Nanobody substitutions against a META domain-containing protein

The binder covers a stretch of beta strands, along with the neighboring loops, on a META domain-containing protein from Pedobacter chinensis. The strands offer a mix of hydrophobic and polar side chains, and the loops add aspartates and exposed backbone. Every structure and binding outcome described here is a computational prediction, not a measurement.

Target sequence: MTLSLLSCRKDKDDDKLNLYEGTWEMKSSVNGLNGVRTDYSSGNGNIIILSGSSYEIFSNHQPVTKGTFQIVQETSILTNAMKNRIIYDNSSDVRTFIEKKDNNLTLFIDAYDGPSTIYVKK

Starting binder, a 118-residue nanobody (VHH): QVQLVESGGGLVRPGGSLRLSCAASGSTDLIALMGWYRQAPGKQRELVARISSGGSTEYADSVKGRFTISRDNAKNAVYLQMNSLKPEDTAVYYCNAVDRPAFAVRYWGQGTQVTVSS

The two are predicted to dock like this:
Amino acid sequence: MTLSLLSCRKDKDDDKLNLYEGTWEMKSSVNGLNGVRTDYSSGNGNIIILSGSSYEIFSNHQPVTKGTFQIVQETSILTNAMKNRIIYDNSSDVRTFIEKKDNNLTLFIDAYDGPSTIYVKK
Amino acid sequence: QVQLVESGGGLVRPGGSLRLSCAASGSTDLIALMGWYRQAPGKQRELVARISSGGSTEYADSVKGRFTISRDNAKNAVYLQMNSLKPEDTAVYYCNAVDRPAFAVRYWGQGTQVTVSS
């Protein structure tokens, strides 16, 4: 095993942007209060593409919207832990958090019984 | 797409009440949250109240205890009961929806005027 000692300085936002890059297809959504989950078949065409600082959203294979996003760290009111928040188009009206685990991407609203949406990497 | 139509605005005296309604139509399965913003002349638009499909609510400090947001999931509608109205509540009130795919502010109604005046 080769150990590489690279002294790289990255902006914190660039590291978070690279983490979430990809084409993500909706897998499920959860109503936070009643726990009802809706599952989606593979190939459903409900997609979010994250590339650089740009996003694009498709619903049923049709483009819906596109723009820019930022990732910042913020303390979640639900967990009291530092989490990554996604901010779209310089608007901070909704406290939307983003998590990646393996090939799953989760977006959720940081509010008591807030909803969530889970994506899988294509 | 999603269309939002507000109603229930009007002229009311201080201390009076109004009830705003907002009905959503179209692809309403794309809506995660609905709520109300307001904008007074010369001011920035501000959140008044927001409610999730599950019933969780959020209020601006300036309206807590006086305004109540509620929803009717079967009708895809939200309501804002406004009690103890003050002249500073005068504004255009906008219905708003947050989308489910991204949880971003996406959809706006045309607005309904609320005027609180003697």

Numbering runs sequentially along each chain and follows no antibody scheme. Substitutions always refer to the binder. Each variant is made from the running best and compared with it, beginning with the starting design.

S53T changes a CDR2 serine that hydrogen bonds to target N31. The predicted effect of S53T on binding, judged against the running best, is neutral. The threonine only grazes target N31, which suggests that the hydrogen bond contributes little. The starting design remains the running best.

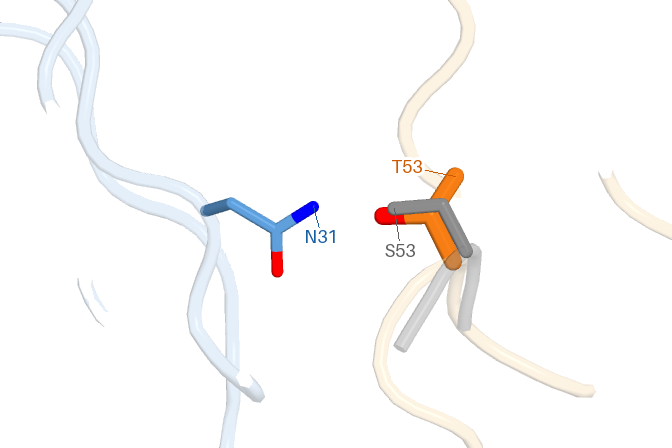
S53T beside target N31, with the old side chain in gray, the new one in orange and target residues in blue. The close-ups each come from a single predicted structure, whose polar contacts are dashed; the text follows the consensus of the predictions, so the two can differ.

A104M replaces a CDR3 alanine that rests against target Y88. In the model, A104M is likely a wash. Methionine keeps that contact and also reaches target Y55, I57 and T65. The added packing may be offset by the cost of ordering a flexible side chain, and the substitution is not kept.

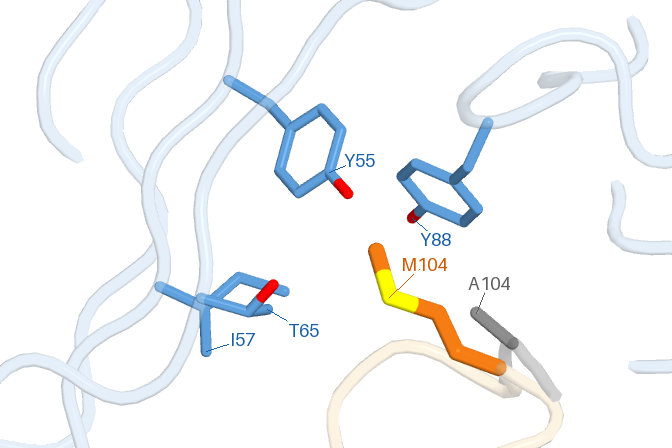
A104M with target Y55, I57, T65 and Y88.

S52D+G54R+A104G alters CDR2 and CDR3 together. Binder S52 lightly brushes target D113, G54 skims target N31 and L33, and A104 lies against target Y88. S52D+G54R+A104G: a far worse binder, by prediction. No reliable pose emerges. An aspartate near target D113 could be repelled, and glycine could loosen CDR3, but the three changes cannot be separated. All are dropped.

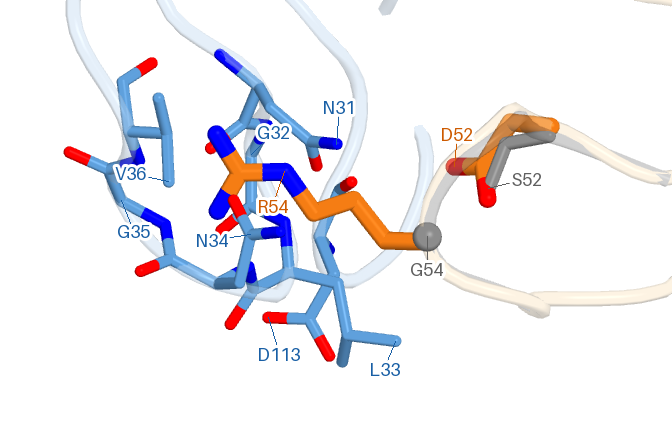
G54R and S52D, laid onto the earlier design's pose, near target N31, L33 and D113.

G54D+R106S changes the same glycine, next to target N31 and L33, and a CDR3 arginine that hydrogen bonds to target Y55 and leans on T65. With the running best as reference, predicted affinity following G54D+R106S decreases. The binder's placement becomes uncertain. Adding a negative charge while removing a positive one may suit this aspartate-bearing surface poorly, though either change could be responsible. Neither is kept.

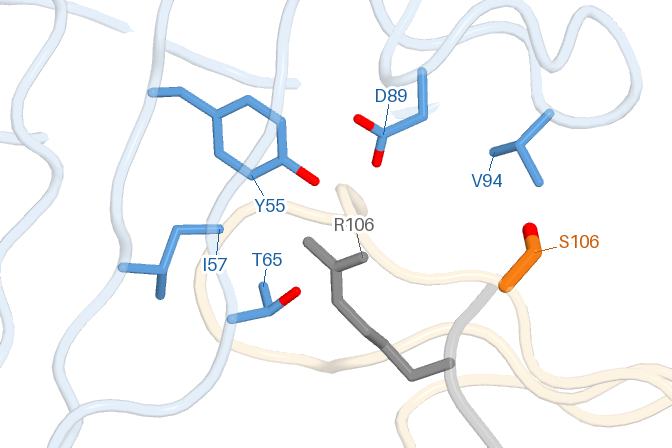
R106S with target Y55, I57, T65, D89 and V94.

S56G removes a CDR2 side chain that hydrogen bonds to the backbone of target Y112. The computed effect of S56G on binding is neutral. The pose shifts, and the glycine makes no lasting contact with the target. That hydrogen bond appears dispensable, and the running best is unchanged.

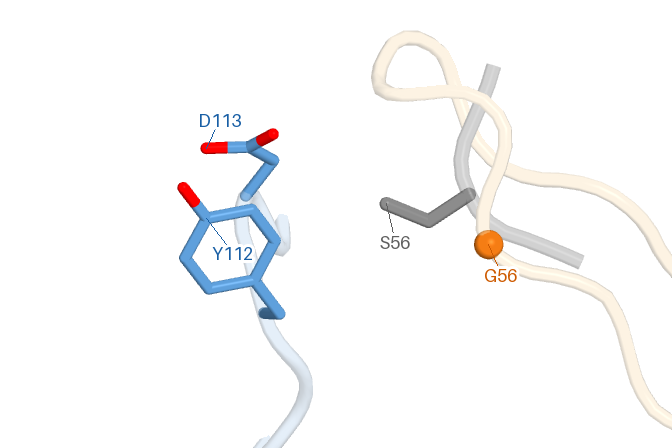
S56G beside target Y112 and D113.

R50K swaps a CDR2 arginine that hydrogen bonds to the backbone of target D93. R50K is likely a setback for predicted binding. Lysine keeps the charge but finds no steady partner on the target. The longer reach and broader hydrogen-bonding head of arginine probably matter more here than charge alone, so R50 stays.

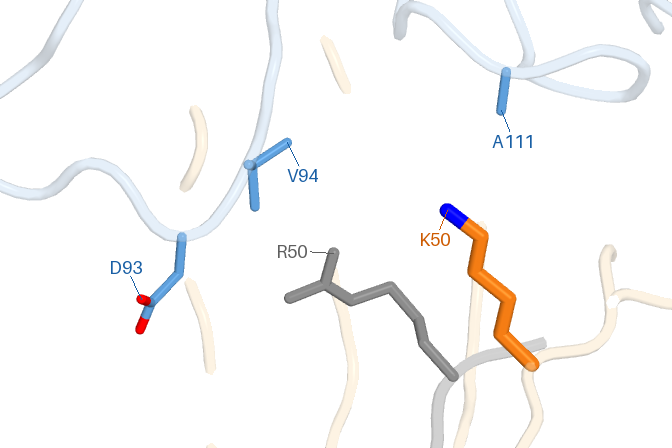
R50K with target D93, V94 and A111.

G54S+R100F+A104P changes the glycine near target N31 and L33, a CDR3 arginine with a backbone hydrogen bond to target T117, and the alanine on target Y88. G54S+R100F+A104P: a worse binder in the prediction. The model does not settle on a pose. Proline could distort CDR3, and phenylalanine removes a charged, hydrogen-bonding side chain, but no single cause can be assigned. The set is discarded.

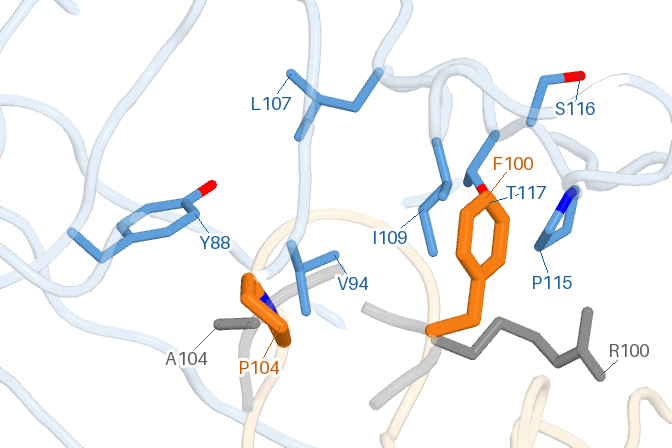
R100F and A104P with target residues including Y88, I109, P115 and T117.

G54K+P101H+F103L again changes the glycine beside target N31 and L33, along with two CDR3 residues. Binder P101 sits on target M26 and makes a backbone hydrogen bond to Y119. Binder F103 lies among target T96, L107, F108, I109, P115, S116 and T117, with a backbone hydrogen bond to T96. Modelled affinity following G54K+P101H+F103L increases, and this variant becomes the running best.

The pose shifts. K54 lies against target D113, a plausible charge match. H101 packs against target M26, I57 and S59 and hydrogen bonds to N46 and S59. L103 still contacts target T96, L107, F108, I109 and P115, and framework Y37 of the binder gains a hydrogen bond to the target D93 backbone. The new polar contacts may explain the gain, but the credit belongs to the set.

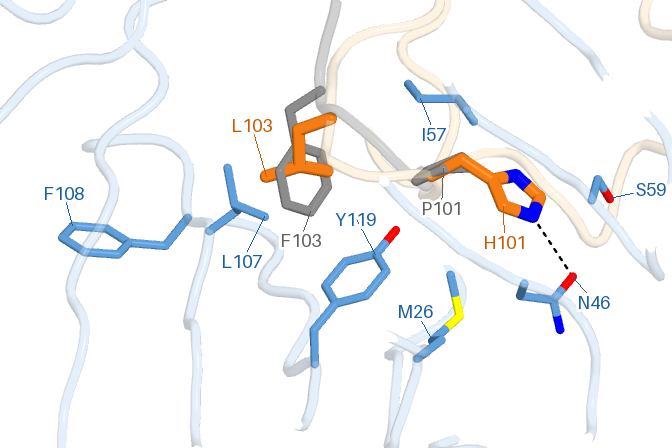
F103L and P101H with target M26, N46, I57, S59, L107, F108 and Y119.

H101F replaces the new histidine, which touches target M26 and I57 and hydrogen bonds to N46 and S59. The predicted effect of H101F on binding, judged against the running best, is a reduction. Phenylalanine packs against the same residues but forms neither hydrogen bond. This partly polar site seems to reward the ring nitrogens of histidine, so H101 is retained.

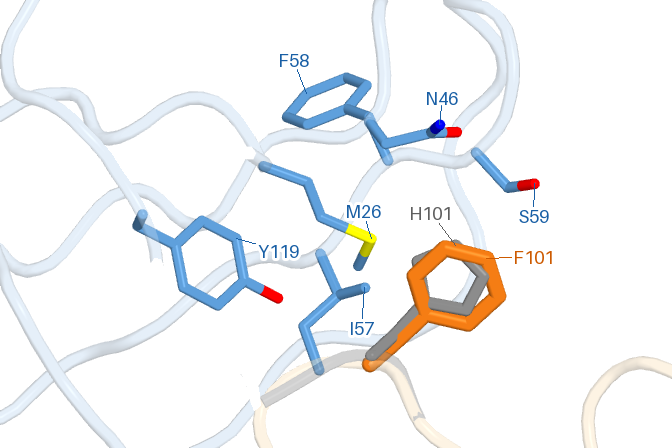
H101F with target M26, N46, I57, F58, S59 and Y119.

S52D+R106Y changes a serine now resting on target D113 and an arginine now resting on target V94. S52D+R106Y is likely a large setback for modelled binding. No dependable pose is found, and the pair is dropped. Both variants containing S52D fare very poorly, consistent with repulsion from target D113, although loss of the arginine could also contribute here.

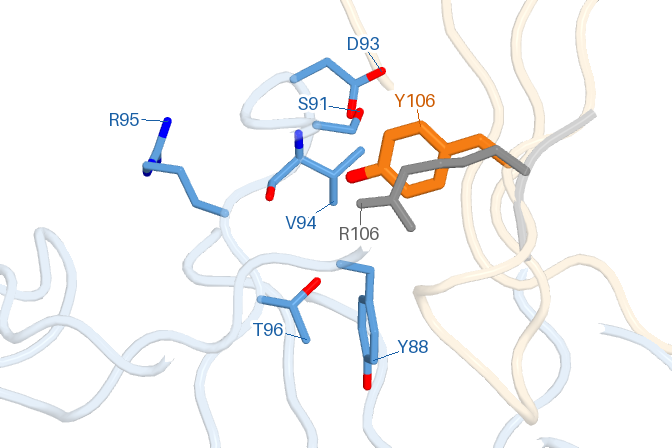
R106Y, laid onto the earlier design's pose, near target Y88, D93, V94 and T96.

A102P replaces a CDR3 alanine that packs against target I48 and I57 and uses its backbone to hydrogen bond with target Y88 and Y119. A102P: a far worse binder, as computed. The complex has no convincing pose. Proline lacks an amide hydrogen and restricts backbone angles, so it probably disrupts the way this stretch of CDR3 bonds to the target. It is not kept.

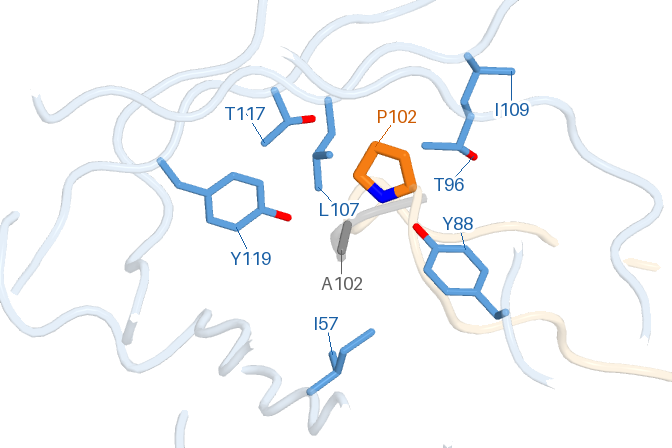
A102P with target residues including I57, Y88, L107 and Y119.

S53Y+A102S changes that same alanine, bonded to target Y88 and Y119, and the CDR2 serine that now lies on target G32 and shares a backbone hydrogen bond with it. With the running best as reference, predicted affinity following S53Y+A102S increases, and both are carried forward.

Y53 spreads over target V30, G32 and G35, while S102 keeps the backbone bond to target Y88 and packs against it. Nearby, the backbones of binder H101 and L103 gain hydrogen bonds to target Y119 and T96, respectively, while binder R106 leaves target V94. Either the ring's cover of a glycine-rich turn or better seating of CDR3 could account for the gain.

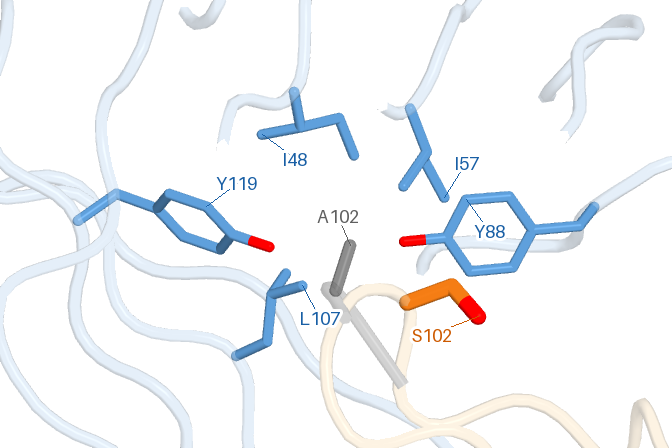
A102S with target I48, I57, Y88, L107 and Y119.

Y53W enlarges the ring that covers target V30, G32 and G35. The expected effect of Y53W on binding is a reduction. Tryptophan contacts target L33, N34 and G35, giving up V30 and G32. The bulkier ring apparently cannot sit where tyrosine does, so Y53 stays.

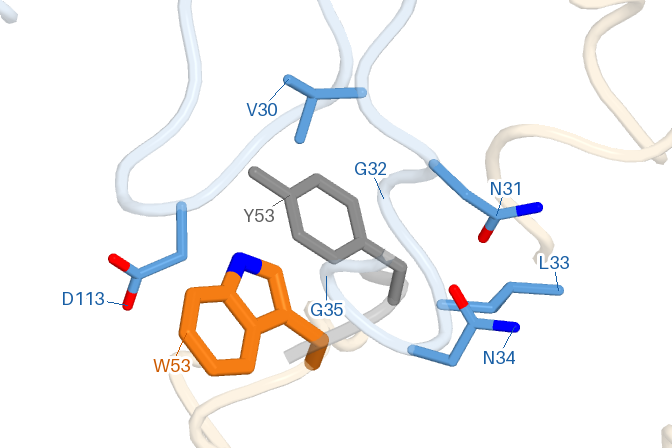
Y53W with target V30 through G35 and D113.

L30T+I31L+S102P reaches into CDR1 as well as CDR3. Binder L30 just brushes target S59. Binder I31 packs against target L33 and shares a backbone hydrogen bond with G32, and binder S102 has its backbone bond to target Y88. L30T+I31L+S102P is likely a large setback for predicted binding. The pose is unresolved and the set is dropped. Proline at 102 was already very damaging alone, so this result says little about the CDR1 changes.

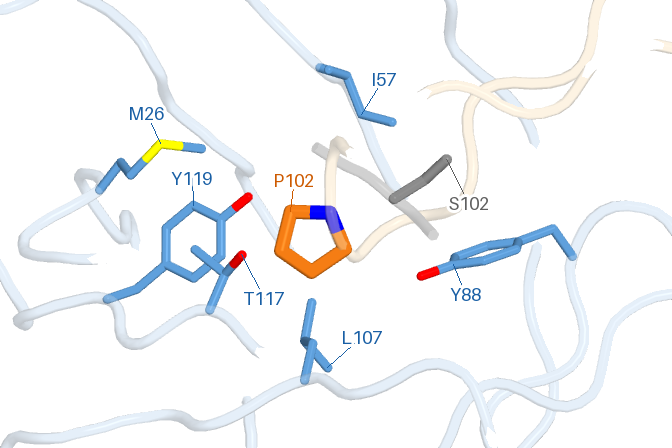
S102P with target M26, I57, Y88, L107, T117 and Y119.

S52Y puts a ring in place of the CDR2 serine that touches target D113. S52Y: a far better binder, by prediction, and the new running best. Y52 lies along target A111, D113, G114 and P115. Binder Y53 leaves target G32 and gains D113 and G114, binder R50 again bonds to the target D93 backbone, and binder L33 loses contact with target P115. The likely reason is that small side chains and a proline leave this loop open to a flat ring, which covers far more of it than serine can.

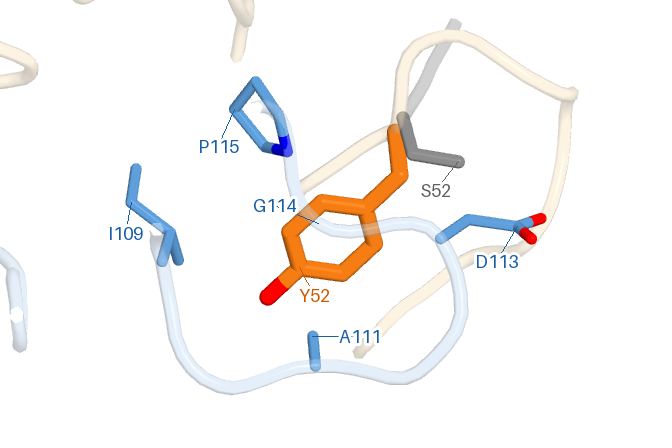
S52Y with target I109, A111, D113, G114 and P115.

Y53S restores the original serine in place of a tyrosine now touching target V30, G35, D113, G114 and P115. Computed affinity following Y53S decreases. Serine contacts only target G32. Binder K54 gains a backbone hydrogen bond to target D113, but binder T28, S56 and R71 lose contacts with target L33, D113 and G32, respectively. Tyrosine thus seems valuable in its own right, probably by spanning two target loops, and it is retained.

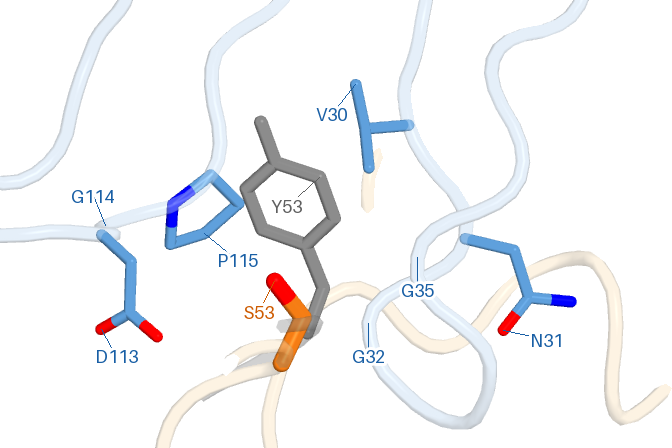
Y53S with target V30, G32, G35, D113, G114 and P115.

R106Q removes the charge from an arginine that now hydrogen bonds to target Y55 and forms a salt bridge with D89. The predicted effect of R106Q on binding, judged against the running best, is a reduction. Glutamine instead hydrogen bonds to and packs against target D93, while binder Y37 and V105 lose their contacts with that residue. A new hydrogen bond from binder R100 to target S29 apparently does not compensate. The shorter, neutral side chain cannot supply the salt bridge, a probable cause of the loss, and R106 stays.

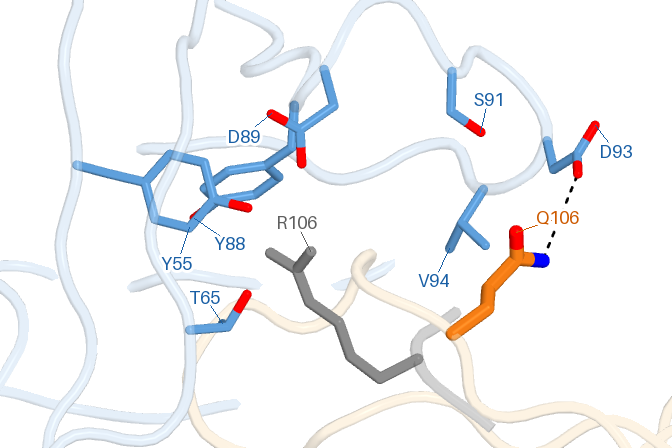
R106Q with target Y55, T65, Y88, D89, D93 and V94.

The best design overall carries S52Y+S53Y+G54K+P101H+A102S+F103L. It is predicted to bind far better than the starting design, and its interface is modelled with confidence.

Final binder sequence: QVQLVESGGGLVRPGGSLRLSCAASGSTDLIALMGWYRQAPGKQRELVARIYYKGSTEYADSVKGRFTISRDNAKNAVYLQMNSLKPEDTAVYYCNAVDRHSLAVRYWGQGTQVTVSS

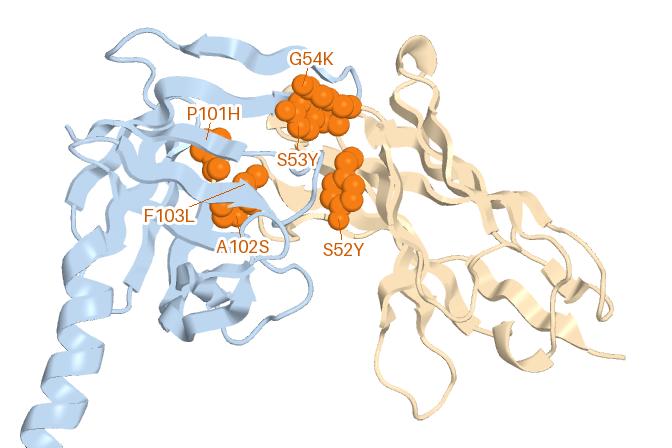
The final complex, with the target in pale blue, the binder in pale orange and side chains that differ from the start as orange spheres.

On the target's strands, the predictions favor a CDR3 anchored through its backbone, with binder positions 100 to 103 hydrogen bonding to target T117, Y119, Y88 and T96. Position 101 prefers histidine to phenylalanine beside target M26, N46 and S59. Position 102 accepts alanine or serine. Position 103 places a hydrophobic side chain against target L107, F108, I109 and P115, with leucine adopted only as part of a set.

On the loops, the predictions favor tyrosine at binder position 52, over target A111 to P115, and at 53, linking that loop to target V30 and G35. They also favor arginine at 50, reaching the target D93 backbone, and at 106, meeting target Y55 and D89. Lysine at 54 suits target D113 but is never tested alone. Methionine at 104 adds contacts without a predicted gain.

The predictions argue against proline at binder position 102, tryptophan or a small side chain at 53, lysine at 50 and loss of the arginine at 106. Aspartate at 52, next to target D113, is also best avoided, though that evidence comes only from combined substitutions.